The target is the Rut operon repressor: MADDRRPRSNSRNRILDAAAEIVAEIGAGKMTLEAVAERAGLSKGGLLYNFPSKDALLQAMVERMVEDGVAQRNALRPTLTDRPNLEARCIIASDLASCGSHSKDVASGLLAAMSENPRLLDPVREVVAEEWAMLQASDCPDVSNIAWLAVQGLLTLDMFAISPLETEDRNRVIAALHTLLDHRTLPLAPGR

The starting binder is a nanobody, numbered sequentially along its chain: QVQLQESGGGLVEAGGSLRLSCLGSGLTSSILAYGWFRQAPGKEREFVASITRSSGITNYADSVKGRFTISRDNAKNTVYLQMSSLKPEDTAVYYCAGATRGPVPVWGQGTQVTVSS

Modelled complex:
């Protein structure tokens, strides 16, 4: 192949887009490489050249999902400068922007596969560790950690479709978390 | 390392259209997402739109949804902002930004868009 170090990004991304559509529609468990190849307009051999197995394809899907999250977080950063606990605000804004999106449908469709193959979570563990380190470097790690965990809770309840929150309740919680993030010390001391 | 240069700004009548371009040069593989921001006189810089480099996932400010479209051509290291149904409140200097893994984005120098009534 004359294209040995040119990224195979055209074919690779076409395959990943097709896989994401299928996963969002019917879940990763029912996804087949043949269905993905057909959706992408490639032969099965062309798909296997890029992704030699279903596990390799699922791994690449998770890796791209994580990369997109980091990209989105960092794209929002300029609107949040000069605010206390900036890193937590960036992470939270990105997480909340994903809600109700096609990305959420893909993530939900991958849940069972992640449970059955914990290695798929390795890229997620890496980014969560990075985000945790960012929170520890914030103006007030205690308020940042609390706000971040609360948003993870909101997202988890939504992902499993078990949230009891109405839109107004959800908005009130988010507004309270933004108020908490205005603090450079934990506001449990008298007079705070 | 990475440089961004906007073009396509100008004067346009309300209701008109304009297409902005942002050309990346240098180590453009370090950019994870492109964004458009704008700053009107006396106002803070505000988010307009963003697009992830890999998946092409877009995000728009509420004030521009349905009127503006962000797109990118990774082969040309170029991102575009197609603006339509322009209003006088869209008047601003428009900045292209490149988000990397680091905390500081790469900024272009900006291009003026003026929408006359």
């Amino acid at each position: 192949m004359a294209d040995d170090r040119r990224p195979r990004s055209n074919s690779r991304n076409r395959i990943l887009d097709a896989a994401a559509e299928i996963v969002a529609e019917i879940g990763a468990g029912k996804m087949t490489l043949e269905a993905v190849a057909e959706r992408a307009g490639l032969s099965k051999g062309g798909l296997l050249y890029n992704f030699p197995s279903k596990d390799a394809l699922l791994q690449a899907m998770v890796e791209r999902m994580v990369e997109d999250g980091v990209a989105q977080r960092n794209a929002l950063r300029p609107t949040l400068t000069d605010r206390p606990n900036l890193e937590a605000r960036c992470i939270i804004a990105s997480d909340l922007a994903s809600c109700g999106s096609h990305s959420k449908d893909v993530a939900s469709g991958l849940l069972a596969a992640m449970s059955e193959n914990p290695r798929l979570l390795d890229p997620v563990r890496e980014v969560v560790a990075e985000e945790w380190a960012m929170l520890q470097a914030s103006d007030c790690p205690d308020v940042s950690n609390i706000a971040w965990l609360a948003v993870q809770g909101l997202l988890t309840l939504d992902m499993f479709a078990i949230s009891p929150l109405e839109t107004e309740d959800r908005n009130r919680v988010i507004a309270a978390l933004h108020t908490l993030l205005d603090h450079r010390t934990l506001p449990l001391a008298p007079g705070r | 390392q990475v440089q961004l240069q906007e073009s396509g700004g100008g004067l346009v009548e309300a209701g008109g259209s304009l297409r902005l371009s942002c050309l990346g040069s240098g180590l453009t593989s370090s950019i994870l997402a492109y964004g458009w921001f704008r700053q009107a006189p006396g106002k803070e810089r505000e988010f307009v739109a963003s697009i992830t480099r890999s998946s092409g996932i877009t995000n728009y400010a509420d004030s521009v949804k349905g009127r503006f479209t962000i797109s990118r051509d990774n082969a040309k290291n170029t991102v575009y902002l197609q603006m339509s149904s322009l209003k006088p409140e869209d008047t601003a200097v428009y900045y292209c930004a490149g988000a990397t893994r680091g905390p500081v984005p790469v900024w272009g120098q900006g291009t003026q868009v003026t929408v006359s009534s």

Every structure and binding outcome here is computed, not measured.

## Variant 1

Problem: What do S55L and G102P do to the binder's predicted affinity?

Solution: They lower it. In CDR2, S55 hydrogen-bonds to target R64 and D68, whereas L55 lies against target E63 and P123 in a different binding pose. In CDR3, G102 grazes target N74, and proline makes no lasting contact. Losing the serine hydroxyl may remove a polar anchor, but either mutation could be responsible.

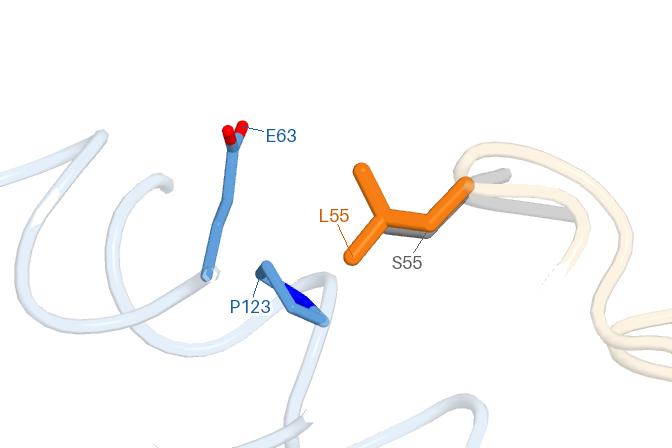
S55L near target E63 and P123, with the old binder laid onto the new pose, the old side chain gray, the new one orange and target residues blue. Each close-up shows one of several predicted models, with close polar atoms joined by dashes; the text goes by what most predictions agree on, which may be fewer bonds.

## Variant 2

Problem: Could A33L and S54A give the binder a tighter hold on the target?

Solution: No, the predicted hold is far looser. In the parent sequence, A33 of CDR1 rests against target A71, and S54 of CDR2 skims target N13, R64, E67 and D68. The variant cannot be placed reliably, so its contacts are unknown. Leucine may be too bulky where two alanines meet.

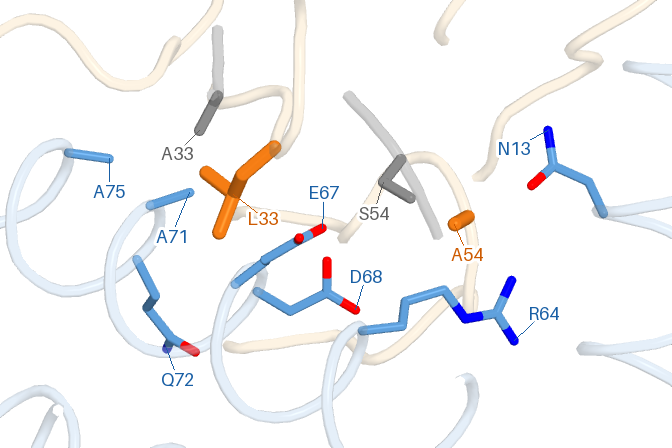
A33L and S54A, with target residues including R64, E67, D68 and A71.

## Variant 3

Problem: By your best estimate, do S50F and P105A strengthen, weaken or preserve binding?

Solution: They strengthen it, by this prediction. S50 in CDR2 only brushes target A75, but phenylalanine packs against target Q72, A75 and L76, plausibly filling spare room over a largely nonpolar patch of helix. In CDR3, P105A gives up a faint contact with target P78, while binder L32 gains one with target V70. The ring is the likelier contributor, though it is not tested alone. Both mutations enter the parent sequence.

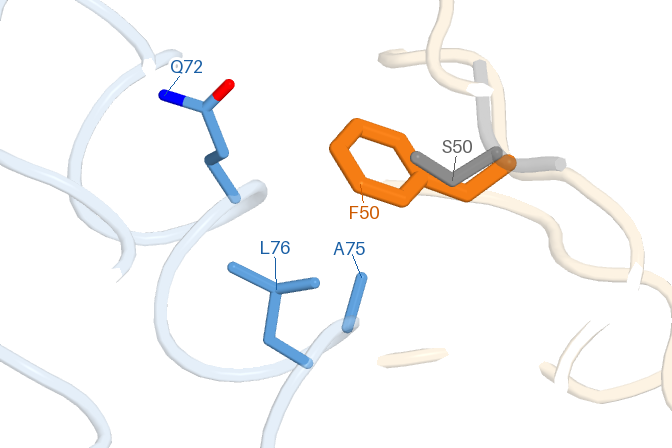
S50F beside target Q72, A75 and L76.

## Variant 4

Problem: Is the L32M, R101A variant affinity-enhancing, affinity-reducing or neutral?

Solution: It is modelled as affinity-reducing. L32 in CDR1 touches target E67, V70 and A71, and methionine keeps only the last two. In CDR3, A101 retains the backbone hydrogen bond to target N74 but loses arginine's packing on target V70 and its salt bridge to target E130. New contacts from binder F37, F47 and T52 apparently fail to compensate.

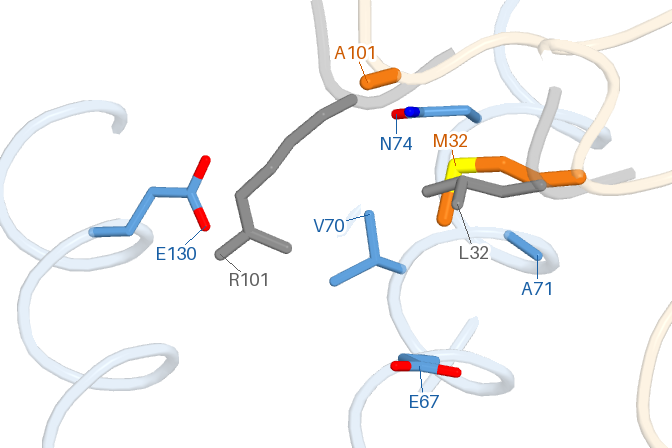
L32M and R101A with target E67, V70, A71, N74 and E130.

## Variant 5

Problem: Is the F50S, T52H variant predicted to bind more strongly?

Solution: No, it is predicted to bind far more weakly. These CDR2 mutations remove the ring covering target Q72, A75 and L76 and enlarge the residue against target A71. No dependable pose emerges. Since the starting design docks with serine at position 50, crowding by histidine may add to the loss.

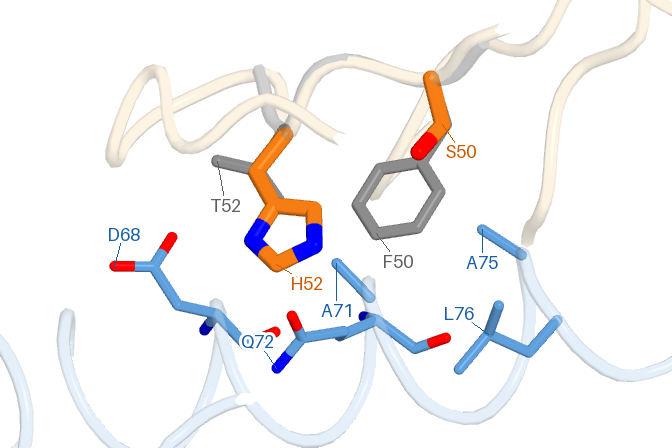
F50S and T52H laid onto the earlier design's pose, with target D68, A71, Q72, A75 and L76.

## Variant 6

Problem: True or false: relative to the parent sequence, G102Y and P103T would favor binding.

Solution: False; they are expected to disfavor it greatly. P103 in CDR3 packs against target R77 and hydrogen-bonds to it through the backbone. Threonine does neither and merely grazes target N74. Tyrosine, for all its size, touches that asparagine as lightly as glycine does. Proline's rigid ring may help hold the loop against the target.

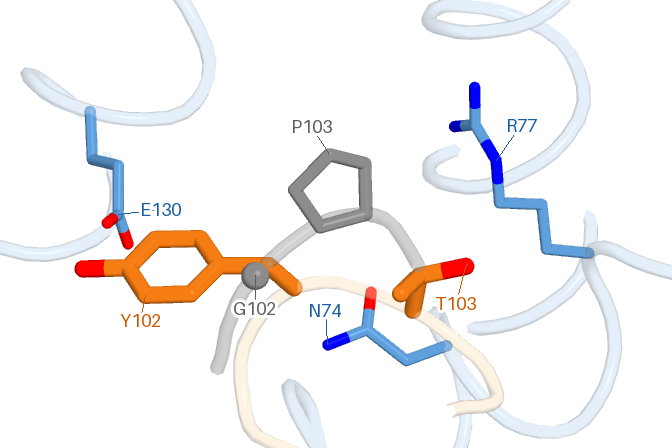
G102Y and P103T with target N74, R77 and E130.

## Variant 7

Problem: What do F50P and G102A do to the binder's affinity?

Solution: They sharply lower predicted affinity. The F50 ring on target Q72, A75 and L76 is gone, and position 102, previously beside target N74, gains a methyl group. The new pose is too uncertain to interpret. Proline, which lacks a backbone NH, may also disturb the strand leading into CDR2.

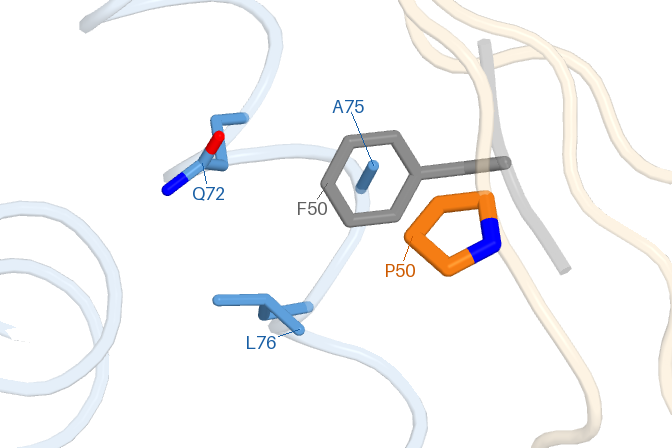
F50P with target Q72, A75 and L76.

## Variant 8

Problem: Could I57L and R101E tighten the binder's hold?

Solution: No, the modelled hold is much looser. I57 in CDR2 rests on target D68, while leucine hardly reaches target Q72. E101 keeps only a glancing contact with target N74 and loses the salt bridge to target E130, which its negative charge probably repels. Binder L32 also loses packing, and contacts shift around binder T52 and S55, so charge may be only part of the cause.

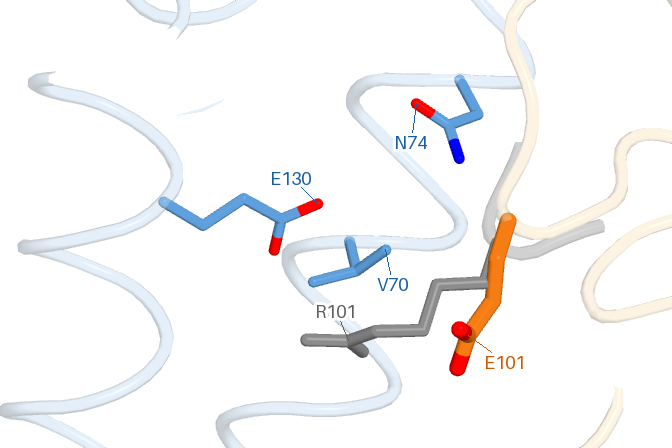
R101E with target V70, N74 and E130.

## Variant 9

Problem: Would you estimate that S54G strengthens, weakens or preserves binding?

Solution: It strengthens binding, as computed. In the parent sequence, S54 packs against target R64 and hydrogen-bonds to target E67, whereas glycine only skims that surface. However, binder T52 gains a hydrogen bond to target D68, as does the backbone of binder S55. Glycine's flexibility may let CDR2 settle so that its neighbors bond better. S54G joins the parent sequence.

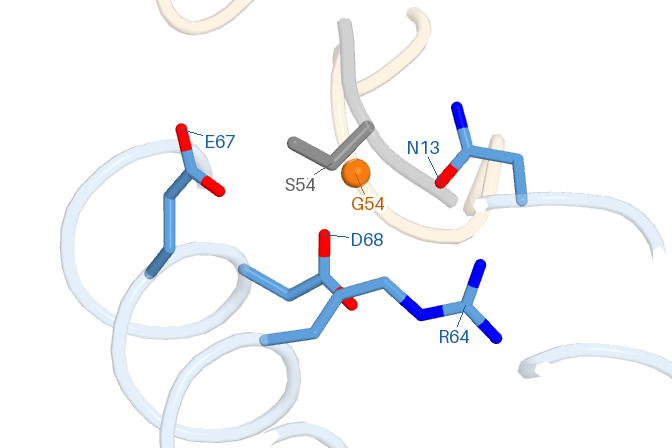
S54G with target N13, R64, E67 and D68.

## Variant 10

Problem: Would you classify T100N as affinity-enhancing, affinity-reducing or neutral?

Solution: The prediction is affinity-reducing. At this CDR3 position, both residues hydrogen-bond to target N74 through the backbone, so the contacts do not explain the result. Threonine's branched side chain might help shape the loop.

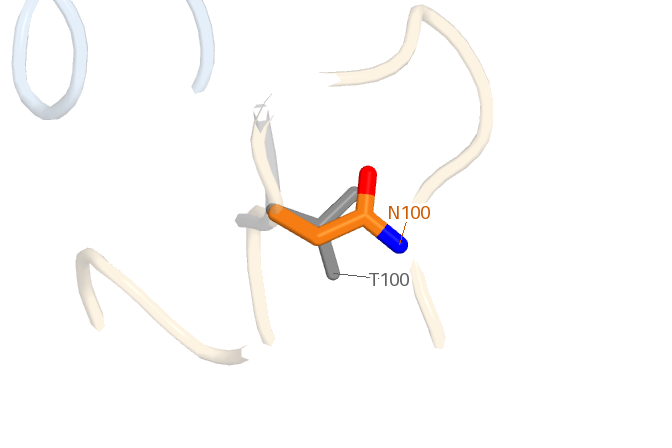
T100N, with no target residue near enough to draw.

## Variant 11

Problem: Is the F50Y, A105T variant predicted to bind more strongly?

Solution: Yes, stronger binding is predicted. Y50 keeps the packing on target Q72, A75 and L76 and adds a hydrogen bond to that glutamine, a bond phenylalanine has no hydroxyl to make. T105 sits against target P78, where alanine has no stable contact. Either gain could matter, and both mutations pass into the parent sequence.

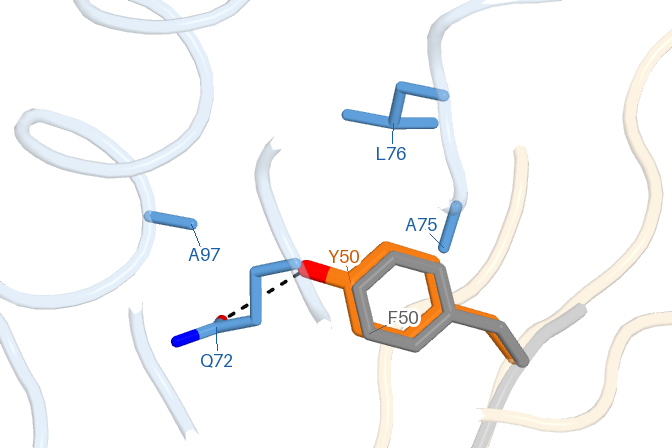
F50Y with target Q72, A75, L76 and A97.

## Variant 12

Problem: True or false: Y50R and S55E would favor binding over the parent sequence.

Solution: False; the prediction turns heavily against binding. Y50 covers target Q72, A75 and L76, and S55 hydrogen-bonds to target R64 and D68, but their replacements yield no trustworthy pose. Arginine may suit the largely nonpolar patch poorly, and glutamate may be repelled by target D68.

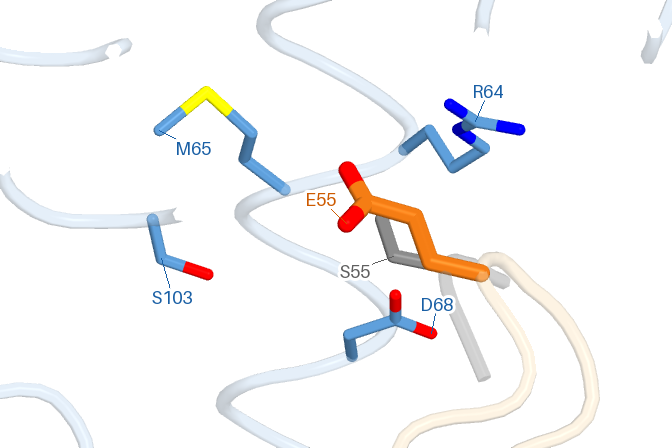
S55E with target R64, M65, D68 and S103.

## Variant 13

Problem: What does G102Q do to the binder's affinity?

Solution: Nothing meaningful; predicted affinity holds steady. G102 now makes a backbone hydrogen bond to target N74, which glutamine only brushes. Glycine thus seems dispensable, so its loss alone is unlikely to explain the earlier setbacks involving this position. The parent sequence keeps G102.

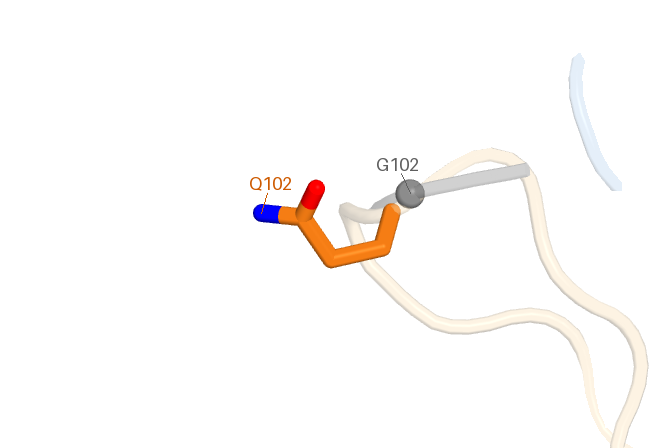
G102Q, with no target residue close enough to show.

## Variant 14

Problem: Could R53T and T105F give a tighter hold?

Solution: No, a looser hold is expected. R53 in CDR2 forms a salt bridge with target E67, while the short, neutral threonine just grazes target N13. F105 keeps the contact with target P78 and adds target A75, yet binder G102 loses its bond to target N74 and binder P103 its packing on target R77. The lost charge pair, a displaced CDR3 or both may outweigh the added contact.

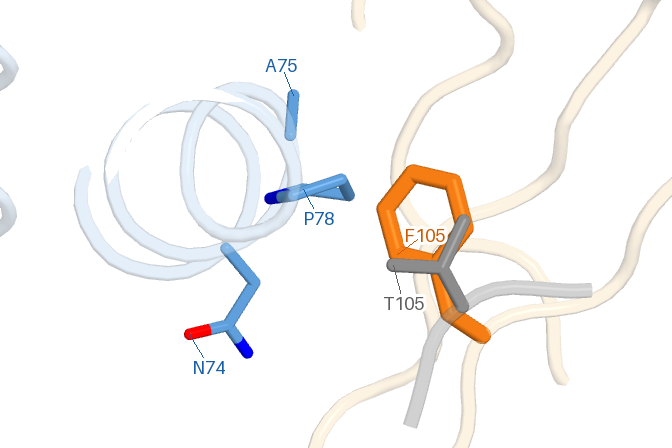
T105F with target N74, A75 and P78.

## Variant 15

Problem: Do you expect A33I and S55D to strengthen, weaken or preserve binding?

Solution: They weaken it severely, by the computed estimate. A33 fits against target A71 and S55 bonds to target R64 and D68, but the variant's placement is unreliable. Isoleucine may crowd the helix, and aspartate would bring a negative charge toward target D68. Both ideas fit earlier variants, though neither mutation is tested alone.

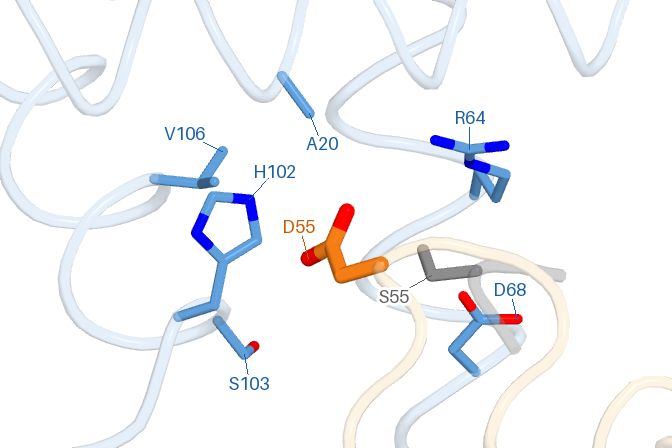
S55D with target residues including R64, D68, H102 and S103.

## Variant 16

Problem: Is the A99R, P103A variant affinity-enhancing, affinity-reducing or neutral?

Solution: It is predicted to be strongly affinity-reducing. A99 in CDR3 nestles against target N74 and A75, and arginine keeps only the former. Position 103 moves from target R77 to target N74. Binder A33, G102 and T105 lose contacts too, suggesting that added bulk, lost proline rigidity or both unseat this part of the interface.

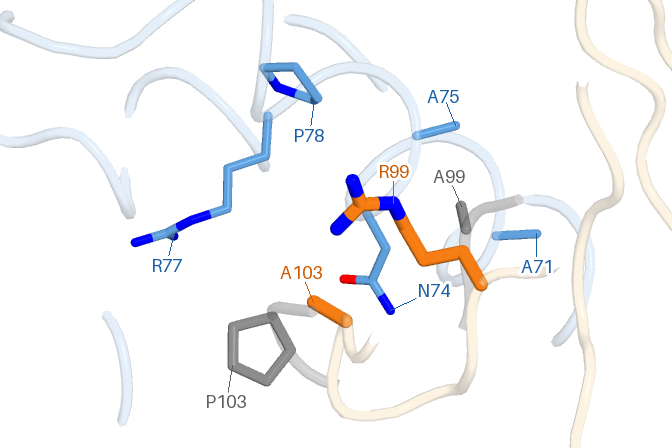
A99R and P103A with target A71, N74, A75, R77 and P78.

## What the target wants

The best design is variant 11, which carries S50Y, S54G and P105T relative to the start and is predicted to bind far better: QVQLQESGGGLVEAGGSLRLSCLGSGLTSSILAYGWFRQAPGKEREFVAYITRGSGITNYADSVKGRFTISRDNAKNTVYLQMSSLKPEDTAVYYCAGATRGPVTVWGQGTQVTVSS

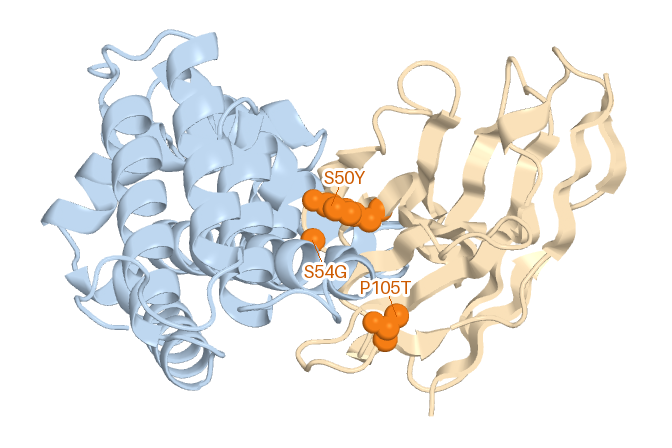
The final complex, with the target pale blue, the binder pale orange and side chains that differ from the start as orange spheres.

The predictions favor a binder that lies closely along the target's helical surface from R64 to T79. In CDR2, they favor an aromatic ring at 50 over target Q72, A75 and L76, glycine at 54, and small hydroxyl-bearing residues at 52 and 55 facing target D68. Arginines at binder positions 53 and 101 pair with target E67 and E130.

In CDR3, the favored design has backbone hydrogen bonds to target N74, threonine at 100, proline at 103 against target R77 and threonine at 105 against target P78. The binder's framework aromatics F37, F47 and W107, never varied, cover target P78 and T79.

The predictions argue against bulk at binder positions 33, 52 and 99, acidic residues at 55 and 101, and losing the ring at 50 or the proline at 103. These cautions come from paired mutations, so each remains an inference.